# Mutational analysis of a nanobody against a methylated-DNA methyltransferase

The target was methylated-DNA--[protein]-cysteine S-methyltransferase from Armatimonadota, possibly a single domain of it.

Target sequence: MDELWELVKKIPRGRVAAYGALGAALSRPVSGYLVGRMMANCPPDVPWWRVVDRHGKMVVAKRDPVAAETQRRRLENEKTEMADEDTVSPSAFIDPDLL

Starting nanobody (VHH), numbered sequentially along the chain: EVQLVESGGGLVQPGGSLRLSCAASGGTSSINLMGWFRQAPGKEREFVAAIDLLIDSTAYADSVKGRFTISADNSKNTAYLQMNSLKPEDTAVYYCAKFRGVGNYDWGQGTLVTVSS

Here is the predicted structure of the unmutated complex.
Amino acid sequence: MDELWELVKKIPRGRVAAYGALGAALSRPVSGYLVGRMMANCPPDVPWWRVVDRHGKMVVAKRDPVAAETQRRRLENEKTEMADEDTVSPSAFIDPDLL
Amino acid sequence: EVQLVESGGGLVQPGGSLRLSCAASGGTSSINLMGWFRQAPGKEREFVAAIDLLIDSTAYADSVKGRFTISADNSKNTAYLQMNSLKPEDTAVYYCAKFRGVGNYDWGQGTLVTVSS
Repeated sequence: MDELWELVKKIPRGRVAAYGALGAALSRPVSGYLVGRMMANCPPDVPWWRVVDRHGKMVVAKRDPVAAETQRRRLENEKTEMADEDTVSPSAFIDPDLL
Repeated sequence: EVQLVESGGGLVQPGGSLRLSCAASGGTSSINLMGWFRQAPGKEREFVAAIDLLIDSTAYADSVKGRFTISADNSKNTAYLQMNSLKPEDTAVYYCAKFRGVGNYDWGQGTLVTVSS
């Protein structure tokens, strides 16, 4: 758990990482699905809004529309590059293995 | 660990106003995202309003825009919901919520608002 939080904390302002890429970067790799479940217990100092799916979608909307709107607004505040109104641009992605 | 104490509910006539309060207490700092939800009998719990203190942003359900105002006082760890121009359709149990993580909220016990002649 702590390894995931430390990795997410390293995602720079204005950048994002995919759930699956984060899972693969852990010392004991896990699926992106499991990363998504672990993020439900994310501490308050971890920038959870910088995690999206591999297509740049804010998939949290399916379970928590308030969190999805919050995520969009926080990414906008950070000037994250968007491909469209609901999709983060591929140019904003970082590789968690390089963190 | 965080306790949410709601107040301000009651019986009010149509067209009236109420101000709900939600005081958060506990030893641990929490994420600065708080909101109000409501549940009428026989209906699903629905979003009413939220405030994101990290970026000073507010959001409202369409059914309450222009009538309800969410605010917060960080020095008191308290969120408020000012409800004006109340309608019978606003009758519900109102719940305060504090964001802990995606899909994971601390909830108050709820306060009943009844709008009736």

All structures and binding outcomes described here were computed rather than measured.

(1) The nanobody mutant Asp52→Glu + Thr58→Ser was predicted to be severely damaging relative to the reference (the best design so far, initially the starting sequence). In CDR2, Asp52 had formed a salt bridge with target Arg74, while Thr58 only grazed target Arg73. The mutant could not be placed reliably. Glutamate keeps the charge but reaches further, which may have upset the salt bridge, although neither mutation was tested alone.

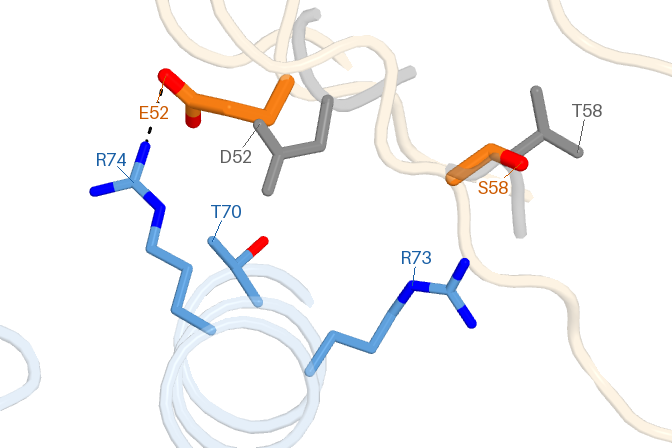
Asp52→Glu + Thr58→Ser near target Thr70, Arg73 and Arg74, with old side chains in gray, new ones in orange and target residues in blue. Here and below, any dashes link polar atoms that lie close in one sampled model; a bond that most other predictions lack is treated as absent in the text.

(2) Ile55→Leu + Tyr105→Leu was predicted to be very harmful. Ile55 in CDR2 had rested against Arg73, Arg74 and Asn77 of a target helix, and Tyr105 in CDR3 had both packed against and hydrogen-bonded to target Asp64. No dependable complex emerged. Leucine branches differently from isoleucine and lacks tyrosine's ring and hydroxyl, so either site could have suffered.

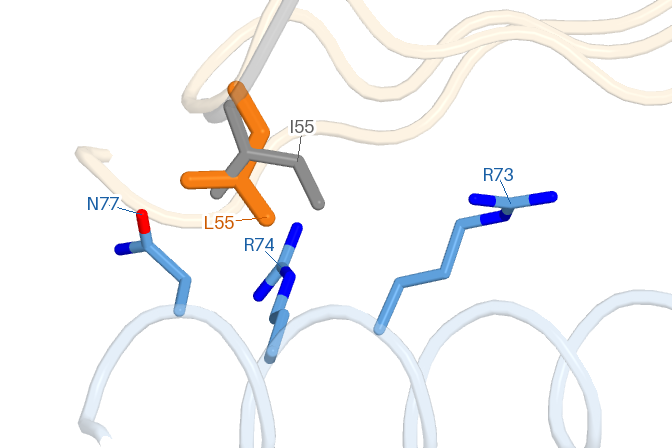
Ile55→Leu beside target Arg73, Arg74 and Asn77.

(3) For Ser57→Ala + Phe99→Ile, the predicted effect was harmful. Ser57 in CDR2 had hydrogen-bonded to target Arg73, which alanine merely brushed. Phe99 in CDR3 had packed against target Trp48, whereas isoleucine made only marginal contact with target Val66. A polar contact and an aromatic one were thus lost together, and their costs could not be separated.

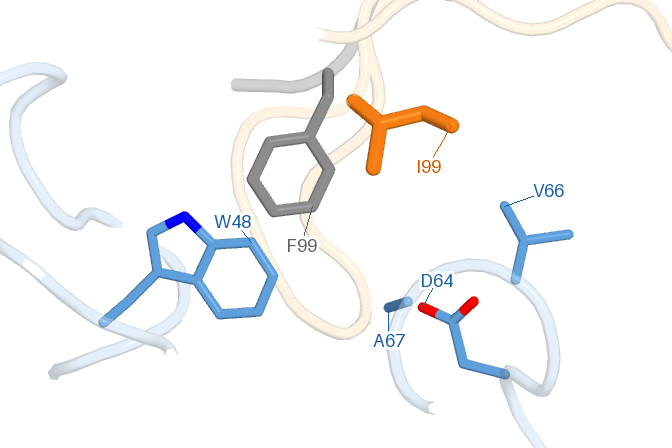
Phe99→Ile with target Trp48, Asp64, Val66 and Ala67.

(4) In CDR3, Gly103→Ser + Asn104→Phe was predicted to be damaging. The Gly103 backbone had hydrogen-bonded to target Asp64, and Asn104 to the backbone of target Ala40. The mutant's binding mode was uncertain. Serine may have restricted a loop shape that glycine allowed, and the phenylalanine side chain offers no hydrogen-bond donor.

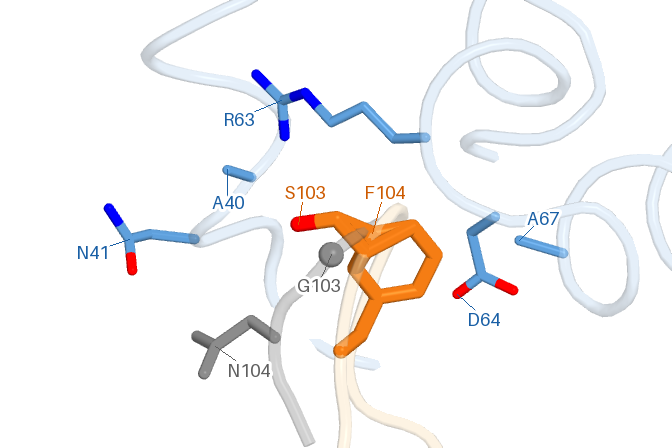
Gly103→Ser + Asn104→Phe near target Ala40, Asn41 and Asp64.

(5) Combining Ile31→Phe + Tyr105→Phe was predicted to be highly damaging. Ile31 in CDR1 had leaned on target Pro44, and the mutant yielded no trustworthy arrangement. Phenylalanine at 105 kept the ring but lacked the hydroxyl, suggesting that ring packing alone did not satisfy target Asp64. Crowding by the larger residue at 31 was also possible.

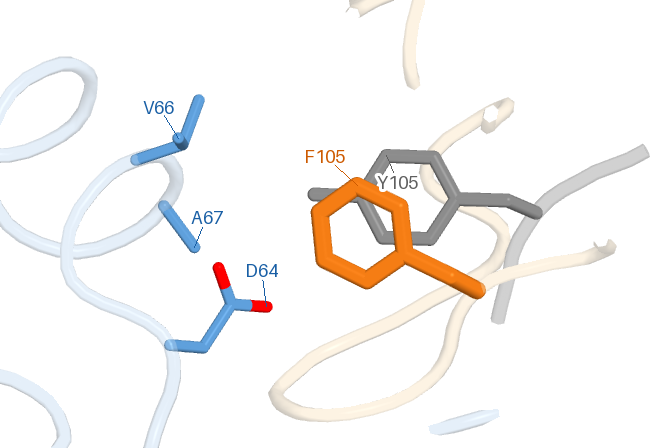
Tyr105→Phe beside target Asp64, Val66 and Ala67.

(6) Asp52→Lys + Tyr105→Met was predicted to do severe harm. The model could not settle on a complex, but both mutations removed a polar partner. Lysine put a positive charge where Asp52 had paired with the positive target Arg74, and methionine could not replace the tyrosine's hydrogen bond to target Asp64.

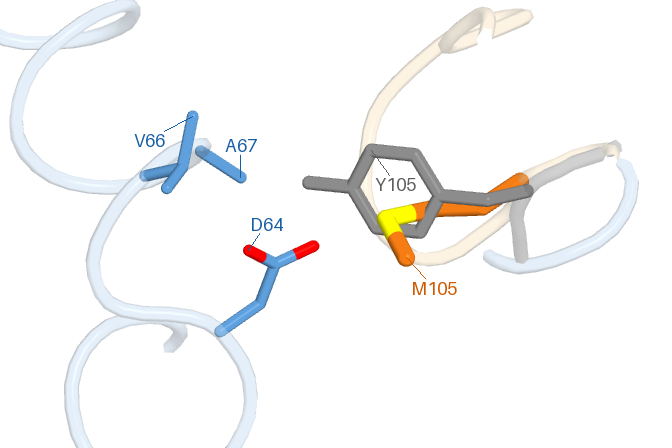
Tyr105→Met, laid onto the reference pose, with target Asp64, Val66 and Ala67.

(7) With Leu33→Arg + Thr58→Lys, the prediction was strongly damaging. Leu33 in CDR1 had packed against target Thr70, and Thr58 had lain at the edge of target Arg73. The mutant's position on the target was unresolved. Two long, positive side chains near target Arg73 and Arg74 plausibly caused repulsion or crowding.

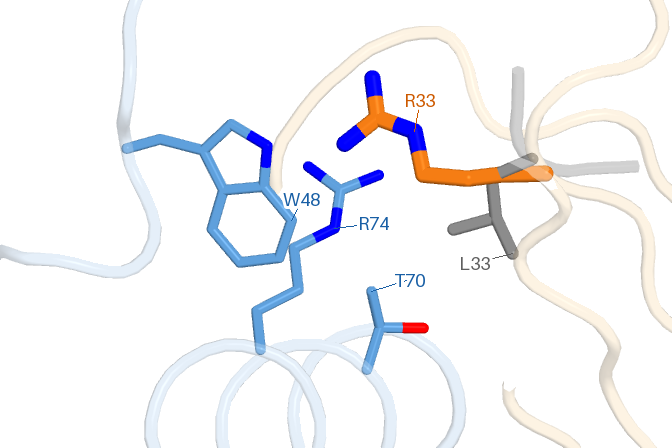
Leu33→Arg near target Trp48, Thr70 and Arg74.

(8) The pair Thr58→Trp + Tyr105→Met was predicted to be very harmful. It placed a bulky ring where threonine had skimmed target Arg73, and again removed the hydrogen-bond donor facing target Asp64. No reliable placement was found. The mutation shared with mutant 6 cast suspicion on Met105 without clearing Trp58.

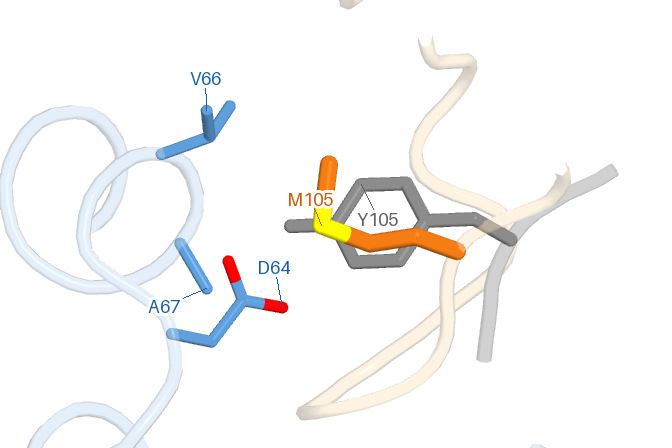
Tyr105→Met beside target Asp64, Val66 and Ala67.

(9) Gly101→Leu + Tyr105→Asp, both in CDR3, was predicted to be severely damaging. Gly101 had only just reached target Ala40, and the mutant gave no credible complex. Leucine may have been too large there, while aspartate at 105 would have set one carboxylate against another at target Asp64.

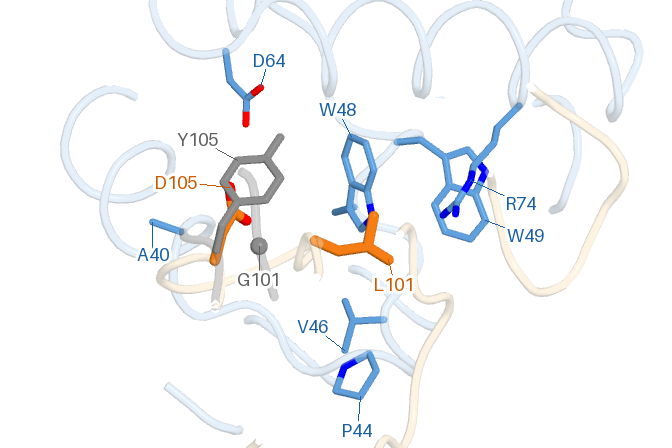
Gly101→Leu + Tyr105→Asp, laid onto the reference pose, near target Ala40, Trp48 and Asp64.

(10) The single mutation Ile31→Leu was predicted to be advantageous. Isoleucine had packed against target Pro44, whereas leucine lightly touched target Pro44, Trp48 and Arg74. These looser, more dispersed contacts did not readily explain the gain. Leu31 was carried forward in the new reference.

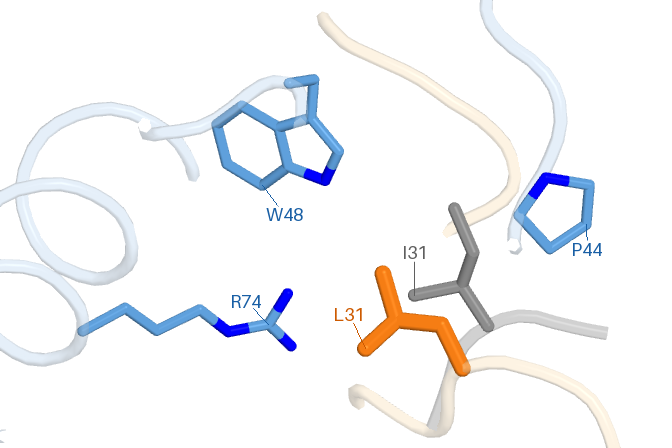
Ile31→Leu with target Pro44, Trp48 and Arg74.

(11) Gly101→Ser + Asn104→Lys was predicted to be helpful. In the current reference, Gly101 had grazed target Ala40 and Asp64, and Asn104 now only brushed target Ala40. Ser101 hydrogen-bonded to the backbone of target Ala40, and Lys104 to target Asn41. The exposed polar groups at this helix end seemed to suit a small hydroxyl and a flexible amine, although their shares were unknown. Both mutations joined the reference.

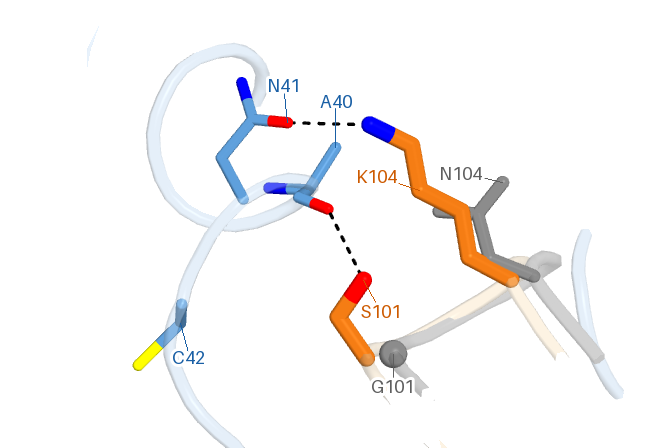
Gly101→Ser + Asn104→Lys beside target Ala40, Asn41 and Cys42.

(12) In CDR1, Asn32→Leu was predicted to be tolerated, with essentially no change. Both side chains made only glancing contact with target Pro44 and Arg74, so the added hydrophobic surface apparently found little to pack against. The reference kept Asn32.

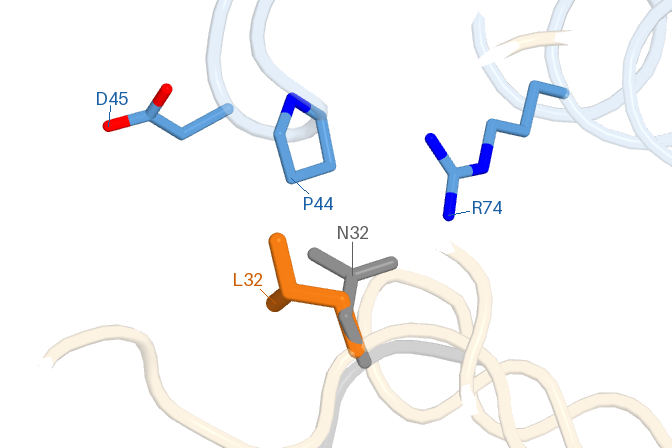
Asn32→Leu near target Pro44, Asp45 and Arg74.

(13) For Ile55→Leu + Arg100→Trp, a large harmful effect was predicted. Ile55 had packed against target Arg73, Arg74 and Asn77, while Arg100 in CDR3 had skirted the target loop from Cys42 to Pro44. The mutant could not be positioned with confidence. Leu55 had also appeared in mutant 2, hinting that isoleucine's shape mattered, but the bulk of Trp100 could equally have been responsible.

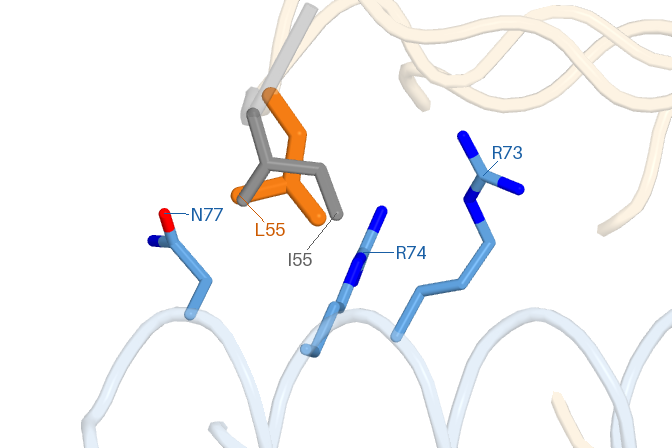
Ile55→Leu with target Arg73, Arg74 and Asn77.

(14) Leu33→Ile + Ser101→Tyr was predicted to be damaging. Ile33 kept the packing on target Thr70 and added target Arg74. Tyr101 exchanged the hydrogen bond to target Ala40 for packing against target Met39, Ala40 and Trp48. Binder Phe99 and Val102 gained contacts with target Ala67 and Ala61, respectively, but Val102 left target Trp48, and Lys104 lost its bond to target Asn41. The large ring may have displaced CDR3, with the new packing failing to compensate.

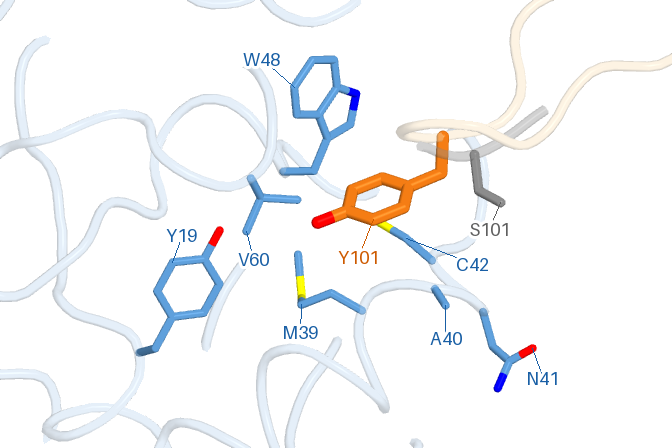
Ser101→Tyr near target Met39, Ala40, Asn41 and Trp48.

(15) The mutant Ser57→Arg + Tyr105→Trp was predicted to be advantageous. Arg57 gave up serine's hydrogen bond and scarcely met target Arg73, so that bond appeared dispensable. Trp105 preserved the hydrogen bond and packing with target Asp64 and extended onto target Val66. Binder Ser101 and Lys104 also gained packing against target Asn41 and Ala40, respectively. Unlike the earlier replacements at 105, tryptophan combines a ring with a hydrogen-bond donor, making it the likelier, though unproven, source of the gain. Both mutations entered the reference.

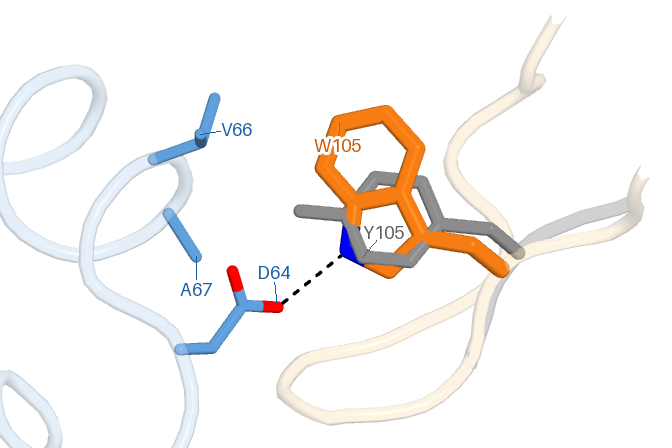
Tyr105→Trp beside target Asp64, Val66 and Ala67.

(16) Leu54→Tyr + Phe99→Tyr was predicted to be highly harmful. In CDR2, Tyr54 packed against target Trp49 and Arg74, as leucine had. Tyr99 kept target Trp48 but traded target Pro44 for Ala67. Binder Val102 lost its packing on target Ala67, and Trp105 its packing on target Asp64. The added bulk may have shifted CDR3, although these changes only partly explained so large a penalty.

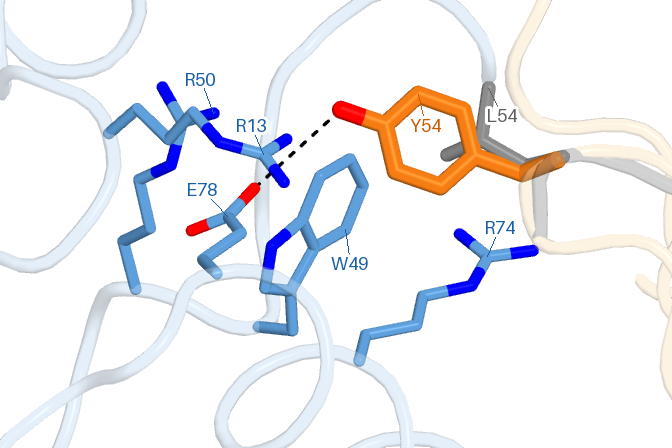
Leu54→Tyr near target Trp49, Arg50, Arg74 and Glu78.

(17) On its own, Ile55→Lys was predicted to be severely damaging. Isoleucine had nestled against target Arg73, Arg74 and Asn77, and without it no convincing complex was obtained. Lysine probably lost that compact fit while adding positive charge beside two arginines. Together with the Leu55 mutants, this suggested that both shape and charge mattered here.

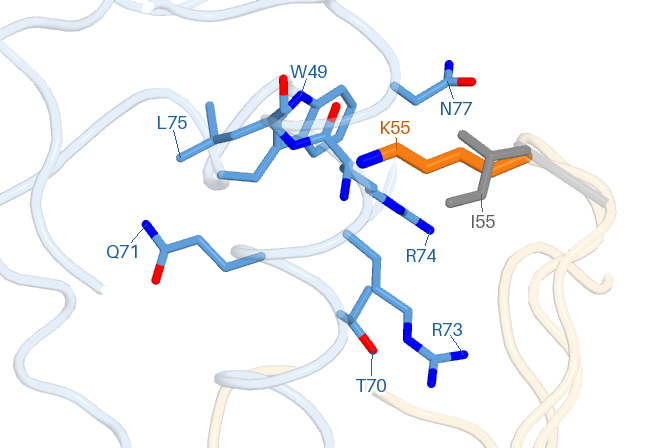
Ile55→Lys, laid onto the reference pose, with target Arg73, Arg74 and Asn77.

(18) The CDR3 mutation Val102→Tyr was predicted to be very harmful. Valine had fitted among target Trp48, Val60 and Ala67, whereas tyrosine packed against target Met39 and Val60. Binder Phe99 moved from target Pro44 to Ala67, and Trp105 stopped packing on target Asp64. The hydrophobic pocket seemed too small for the ring, which disturbed neighbouring contacts.

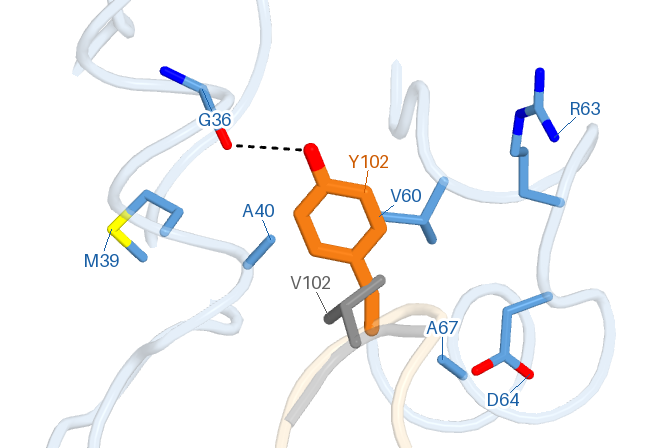
Val102→Tyr near target Met39, Val60, Asp64 and Ala67.

The best design was mutant 15, carrying Ile31→Leu + Ser57→Arg + Gly101→Ser + Asn104→Lys + Tyr105→Trp. It was predicted to be much better than the starting nanobody, with a confidently modelled interface.

Final sequence: EVQLVESGGGLVQPGGSLRLSCAASGGTSSLNLMGWFRQAPGKEREFVAAIDLLIDRTAYADSVKGRFTISADNSKNTAYLQMNSLKPEDTAVYYCAKFRSVGKWDWGQGTLVTVSS

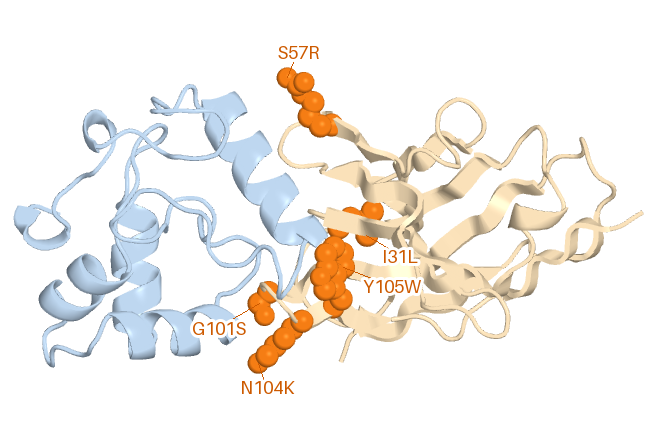
The final complex, with the target in pale blue, the binder in pale orange and side chains differing from the start as orange spheres.

Along the target helix bearing Arg73 and Arg74, the predictions favored a short acid at binder position 52 for the salt bridge and compact aliphatic residues at 33, 54 and 55, particularly Ile55. In the final model, binder Asn32 and the Thr58 backbone added hydrogen bonds to these arginines, while framework Phe37 and Phe47 packed against target Val66. Leucine was preferred at binder position 31.

In CDR3, the predictions favored Phe99 and the small Val102 against target Trp48, polar Ser101 and Lys104 at target Ala40 and Asn41, and Gly103 with a hydrogen-bonding aromatic at 105 facing target Asp64. They disfavored bulk at binder positions 101 and 102, residues without a donor at 105, and positive charge at 33, 52, 55 or 58, although arginine was accommodated at 57. Of these warnings, only those against Lys55 and Tyr102 rested on single mutations; the rest were inferred from pairs.